A tyrosine on a β-strand of bacterial guanylate kinase lies at the heart of this site, offering an aromatic ring between hydrophobic patches on the neighbouring helices. Its partner here is a 77-residue minibinder. Every structure and binding effect described is computed, and none has been measured.

Target sequence: MKGSLFIISAPSGGGKGTLIREVLKRLDNVVLSVSFTTRPMRQGEEHGKDYFFVSHEEFKRLIEEGEFLEYAEVHGNFYGTSRKIVEDKLNQGYDVILEIDVQGAAAVKKLAPQSISIFILPPSYEVLRKRLLKRGTETAESLKTRLENARREVKCYKDFDYVVINDKLSDATKALLAIFLAERQKLSRQASKVEPIIESFDND

Starting binder: QPFIYYAFFSDSGIYIKYEEAPDKEFYSQMTIEQLEVELAILKHVLKRVEGKASKEFLEFLREQIAIVKEVLKEKEQ

Predicted starting complex, target first:
Amino acid sequence: MKGSLFIISAPSGGGKGTLIREVLKRLDNVVLSVSFTTRPMRQGEEHGKDYFFVSHEEFKRLIEEGEFLEYAEVHGNFYGTSRKIVEDKLNQGYDVILEIDVQGAAAVKKLAPQSISIFILPPSYEVLRKRLLKRGTETAESLKTRLENARREVKCYKDFDYVVINDKLSDATKALLAIFLAERQKLSRQASKVEPIIESFDND
Amino acid sequence: QPFIYYAFFSDSGIYIKYEEAPDKEFYSQMTIEQLEVELAILKHVLKRVEGKASKEFLEFLREQIAIVKEVLKEKEQ
């Protein structure tokens, strides 16, 4: 009874982190994927829990071995999602959440076509703009750049299996939970339970 | 902090996105260890998309690899 890989993306400021936390709190046998990073461990962080902290040489070797489903760079520090670690969790029966950007989602979907992709969409541009303004001490230039990125990113919705509109947190949480629960009811996920039930209908 | 990727659509399933094409100045600010990871990424993508991606994208990847190698050579002197 192998779990499923869930890819969750949103434009900047779309609120996916809060929704993911609600799912992790309310649903058993779901985990967030733990990434590898070359960033030094910060005080209060724990190897294997927050990240797998590795050297640049180890990260390079993992790239060359084809280990990563996706990887990214932020200011010379690298982040990557291990195929092996994700598959190990899936084989243990966990649903695994990959929280990545829209480009990473497209890449992973091609490598794992059975994955379930979910796009978190704000209810409007104006709501997204207001949410970004509330967070920030951002300059007008920085805000403009983030909004332009969001305009491009929201157009990727067509590539996803599901969309969840994040207006009210409670409604968006119910919608996201419903997707996880529905995917658990697919025949491929239930096959081992169904077979003996069908056999019980035999005259023997 | 923004990620730097180059976005392309390919049946390879690999995605690199750059906000703008990196130049020699961009790579020169990196350490040797960081540049070796960059080079590994570029080579891995090139190998995966060879024969599948556009000629323009293949030329871009080869150009980026050449720049990274040049910077590495300069820093190792």

That tyrosine, target Y71, initially meets Y5 on the binder's first strand and I41 on its second helix. From the same helix, V37 rests against target H56, F59 and F78, while E36 forms a salt bridge with target K60.

## Trial 1: Y5F/S12K

Y5F/S12K is predicted to strengthen binding greatly, and both mutations are carried forward. Without its hydroxyl, binder residue 5 still touches target Y71 and gains a backbone hydrogen bond to target E73. In a binder loop, K12 lies against target L111 and P113, where serine only grazed L111. Binder Y6 also gains a hydrogen bond to target E70, and binder F8 reaches target L69. The first strand seems better seated, though neither mutation can be credited alone.

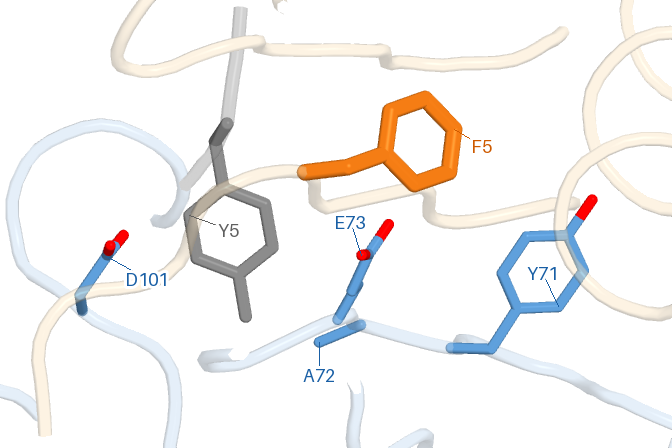
Y5F beside target Y71, A72 and E73, with the old side chain gray, the new one orange and target residues blue. Here and below, any dashes link polar atoms that lie close in one sampled model; the description keeps to bonds found in a majority of the models.

## Trial 2: F9L/K12S/V37I

With F9L/K12S/V37I, the modelled interface deteriorates sharply, and the binder cannot be placed reliably. Binder F9 had paired with the backbone of target L69 and leaned on target Y71. Losing that ring, shortening residue 12 or crowding the aromatic patch around binder V37 could each contribute.

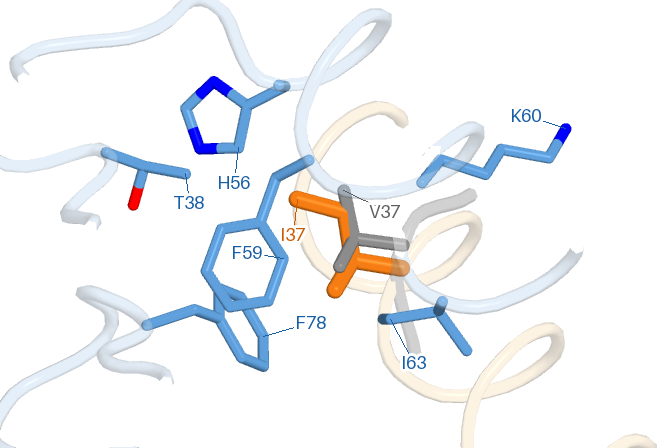
V37I among target H56, F59, I63 and F78.

## Trial 3: F5H/K17S/V37F

The predicted effect of F5H/K17S/V37F is strongly negative. No dependable complex emerges, so only the former contacts offer clues. Histidine brings a polar ring to the position facing target Y71, serine lacks lysine's reach toward target Q103, and phenylalanine may be too large for the space valine filled.

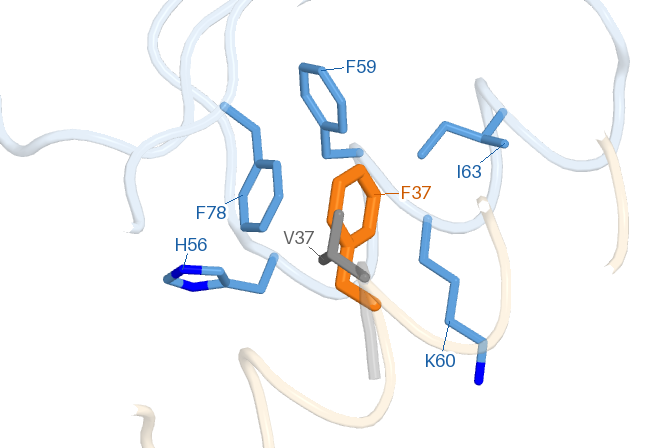
V37F near target H56, F59 and F78, with the variant superimposed on the earlier pose.

## Trial 4: F5Y/F9L

F5Y/F9L is predicted to weaken binding substantially. Binder residue 5 leaves target Y71 and E73 for Q103, and L9 holds no lasting contact. Hydrogen bonds from binder Y6 to target E70 and from binder A7 to the backbone of target Y71 also vanish, suggesting that the whole strand has slipped.

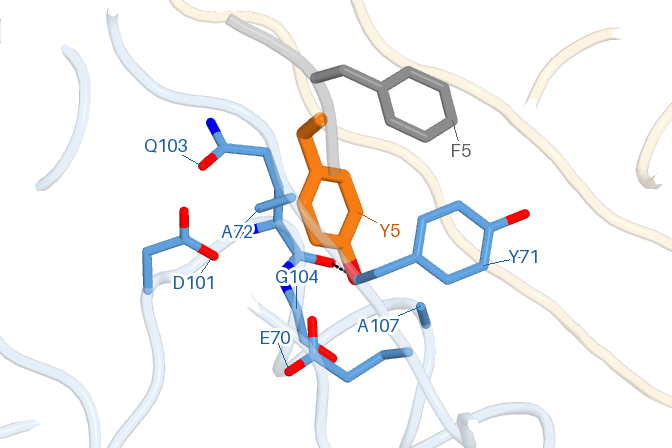
F5Y with target E70, Y71 and Q103.

## Trial 5: A7W/E33V/H44Y

For A7W/E33V/H44Y, the predicted effect is heavily negative, with no credible binding geometry. Binder A7 had sat against target Y71, backbone bonded to backbone, where tryptophan's bulk could force the strands apart. The other mutations alter contacts with target H56, I63 and Y71, so the cause is not isolated.

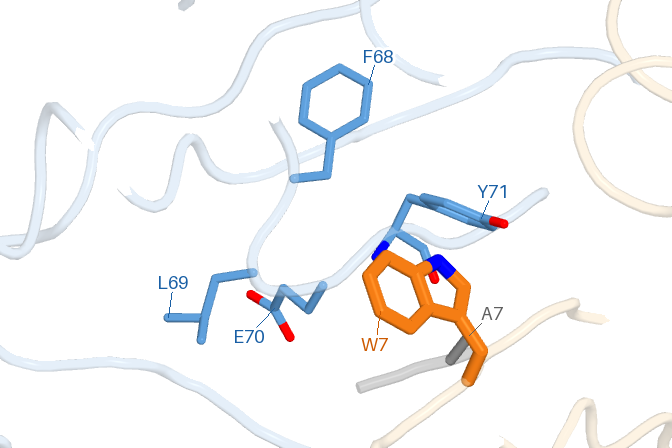
A7W beside target L69, E70 and Y71, overlaid on the earlier pose.

## Trial 6: A7W/F8L/K17H

The modelled interface deteriorates severely under A7W/F8L/K17H, leaving the binder's position uncertain. Binder F8 had nestled among target L69, L98, V108, L111 and A112, and leucine may fill this hydrophobic pocket less completely. Crowding by tryptophan and an altered contact with target Q103 are also possible.

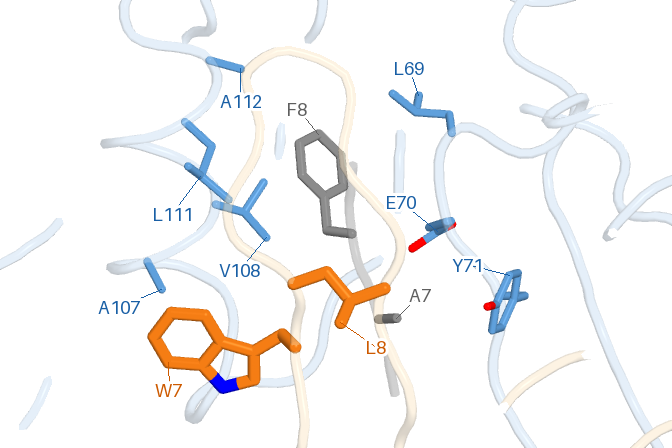
F8L and A7W near target L69, Y71, V108 and L111, superimposed on the earlier pose.

## Trial 7: Y6E/F8Q/K12H

Y6E/F8Q/K12H has a large negative predicted effect and yields no trustworthy complex. Glutamate would put a negative charge beside target E70, the former hydrogen-bond partner of binder Y6. Glutamine would bury a polar amide in the hydrophobic pocket, while histidine replaces the lysine lying along target L111 and P113.

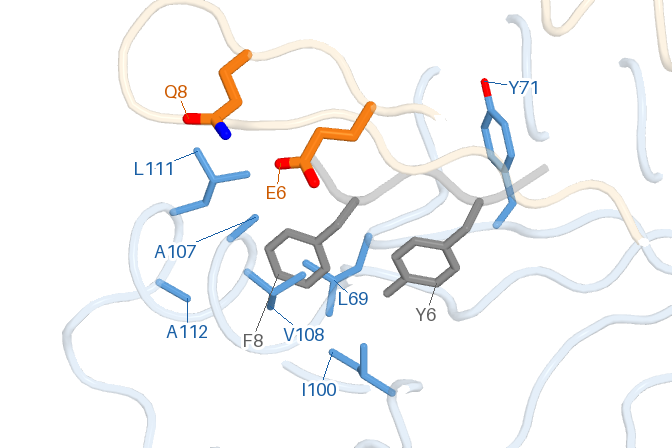
F8Q and Y6E near target L69, I100 and V108, overlaid on the earlier pose.

## Trial 8: I4V/F5Y

I4V/F5Y is predicted to weaken binding greatly. Both binder positions lose their backbone hydrogen bonds to target E73, and Y5 merely brushes target A72. Binder Y6 releases target E70, and binder F8 loses target L111. The resemblance to trial 4 suggests that a hydroxyl at position 5 unsettles the strand.

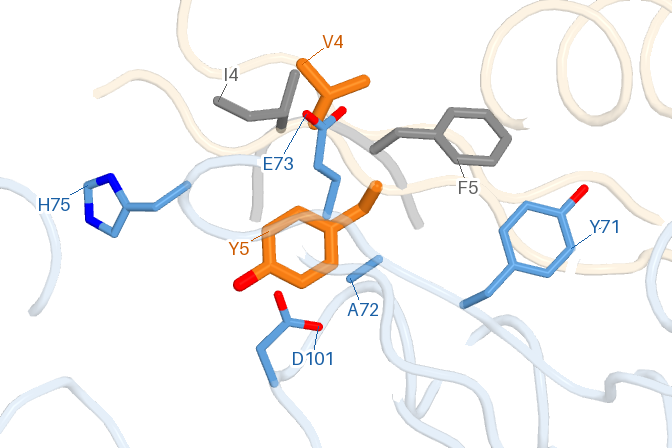
F5Y and I4V alongside target Y71, A72 and E73.

## Trial 9: K12E/F26Y

The predicted effect of K12E/F26Y is roughly neutral, and the pair is not kept. Binder E12 only skims target K110, L111 and P113, whereas Y26, on the binder's first helix, gains a hydrogen bond to target E73. Loss and gain may cancel, or both may matter little.

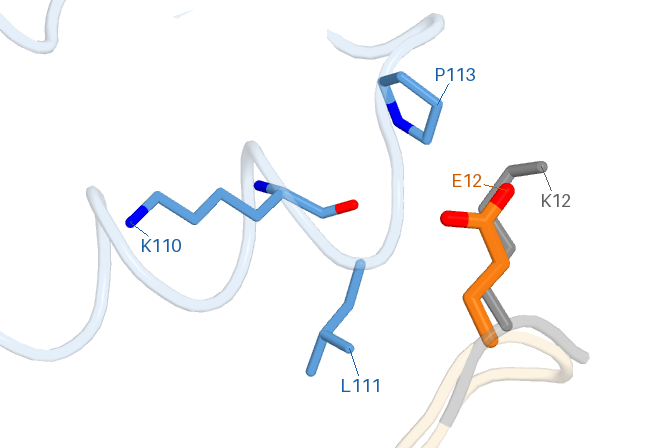
K12E next to target K110, L111 and P113.

## Trial 10: Q1M/E19Y

Q1M/E19Y leaves predicted binding essentially unchanged, so the best design so far stands. The binder's first residue loses its contact with target V74. At loop position 19, tyrosine replaces a like-charge approach to target D101 with a hydrogen bond, a sensible exchange that brings no net benefit in this pairing.

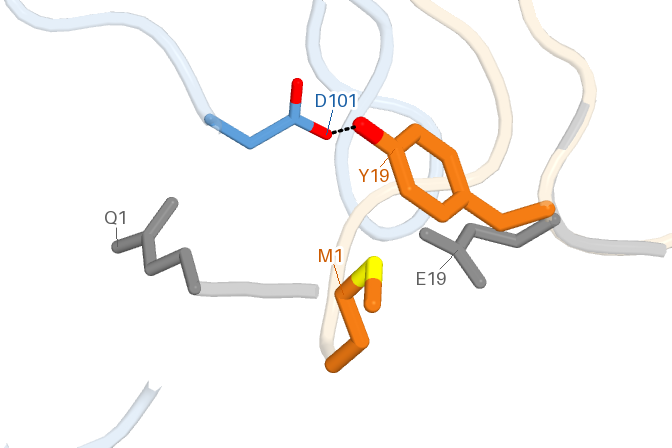
Q1M and E19Y with target D101, the old binder superimposed on the new pose.

## Trial 11: I4V/K17E/H44Y

With I4V/K17E/H44Y the modelled interface improves, and this becomes the best design so far. On the binder's second helix, Y44 keeps the contact with target I63 and extends to G66, giving up histidine's hydrogen bond to target Y71. Binder V4 loses its backbone bond to target E73, and E17 scarcely reaches target Q103 and G104. Binder F9 shifts its packing from target Y71 to L69, and binder I41 leaves target F78. The larger ring may help, but these mixed changes do not clearly explain the gain.

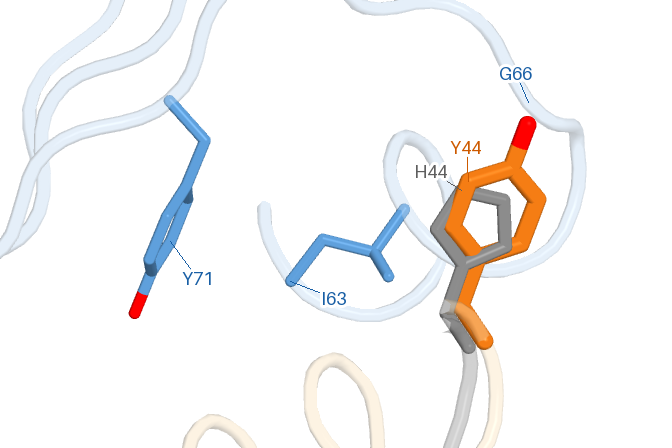
H44Y beside target I63, G66 and Y71.

## Trial 12: Y6F/A7M/E38V

Y6F/A7M/E38V is predicted to weaken binding severely, and no reliable arrangement is found. Phenylalanine lacks the hydroxyl that probably linked binder Y6 to target E70, and methionine may crowd the pairing at target Y71. Any relief from removing binder E38's charge near target E73 appears insufficient.

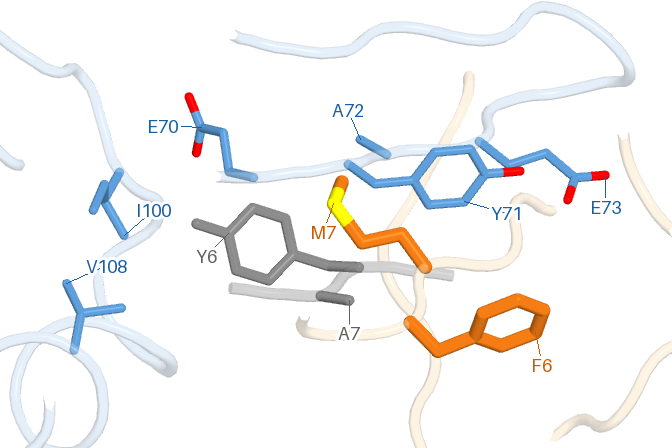
Y6F and A7M near target E70, Y71 and I100, overlaid on the earlier pose.

## Trial 13: Y6F/F9I/I14V

Under Y6F/F9I/I14V, the modelled interface deteriorates markedly. Binder F6 touches target E70, I100 and V108 but loses the hydrogen bond to E70. Binder I9 stays paired with target L69 and adds contacts with target Y71 and R83, while residue 14 remains marginal. Since packing otherwise grows, the missing hydrogen bond is a plausible but unproven cause.

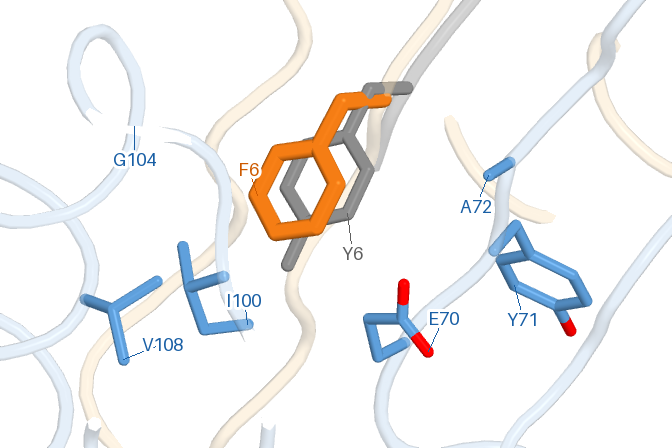
Y6F among target E70, I100 and V108.

## Trial 14: A7M/F9I/I14V

The predicted effect of A7M/F9I/I14V is strongly negative. Although binder Y6 is retained, no convincing complex forms. Added bulk opposite target Y71 and the loss of a ring beside target L69 may both disturb the paired strands.

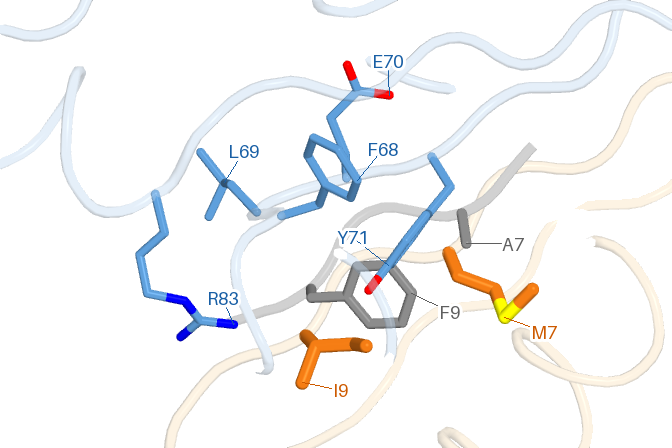
F9I and A7M with target L69, Y71 and R83.

## Trial 15: F9I/I14V/F60L

F9I/I14V/F60L is predicted to weaken binding sharply, leaving the binder without a secure placement. Binder F60, on the third helix, had no persistent target contact, and binder I14 hardly met target L111, so shrinking them might affect the binder's own fold. F9I/I14V recurs in trials 13 to 15, making that pair suspect without separating its members.

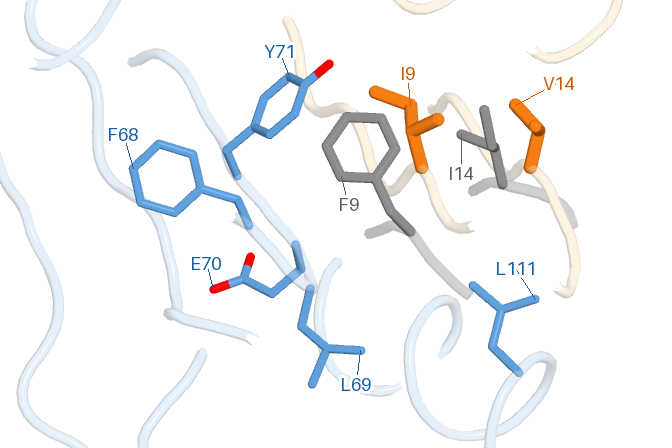
F9I and I14V near target L69, Y71 and L111.

## Trial 16: F5M/F8K/A40N

With F5M/F8K/A40N, the modelled interface deteriorates greatly and no well-defined complex remains. Lysine would carry a charge into the pocket lined by target L69, V108, L111 and A112, probably at a high desolvation cost. Methionine also removes the ring against target Y71, and asparagine adds polarity beside target I63.

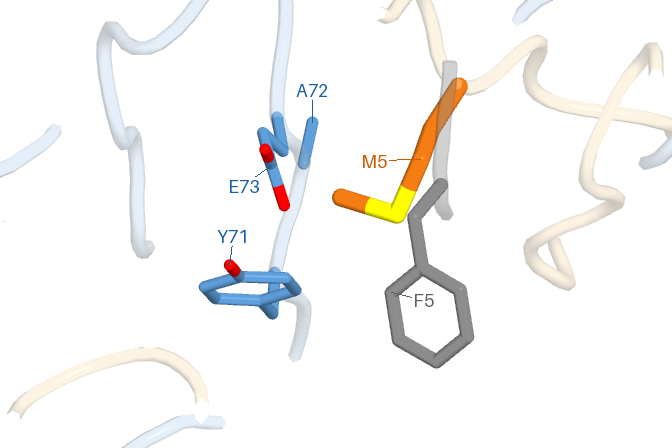
F5M beside target Y71, A72 and E73, superimposed on the earlier pose.

## The resulting design

The best design overall comes from trial 11 and carries I4V/Y5F/S12K/K17E/H44Y. Its interface is modelled with confidence and is predicted to be far better than the starting one.

Final binder: QPFVFYAFFSDKGIYIEYEEAPDKEFYSQMTIEQLEVELAILKYVLKRVEGKASKEFLEFLREQIAIVKEVLKEKEQ

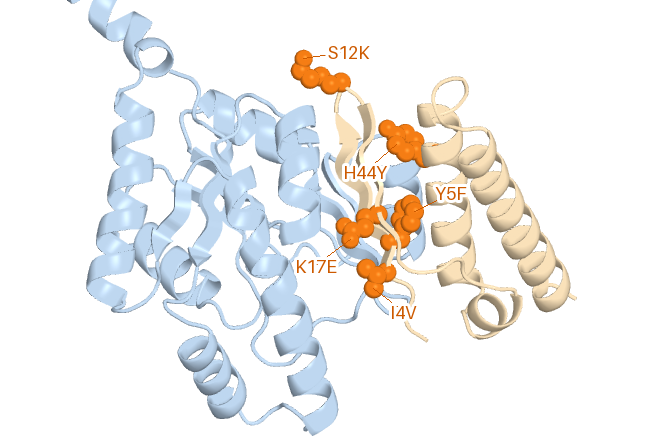
The final complex, with the target pale blue, the binder pale orange and side chains that differ from the start as orange spheres.

The predictions favor a binder strand whose residues 5, 7 and 9 pair with the backbone of target E73, Y71 and L69. Along it, they prefer phenylalanine at 5 and 9, a tyrosine at 6 that hydrogen-bonds to target E70, a small residue at 7, and phenylalanine at 8 in the hydrophobic pocket. The binder's second helix adds compact nonpolar side chains at 37, 40 and 41, tyrosine at 44 against target I63 and G66, and glutamate at 36 opposite target K60. Binder loop positions 1, 12 and 19 appear more tolerant.

Because mutations always came in groups, each preference is an inference. On that footing, the predictions argue against tyrosine at binder position 5, loss of the hydroxyl at 6, extra bulk at 7 or 37, polar or charged groups at 8, and aliphatic replacements for the rings at 8 and 9.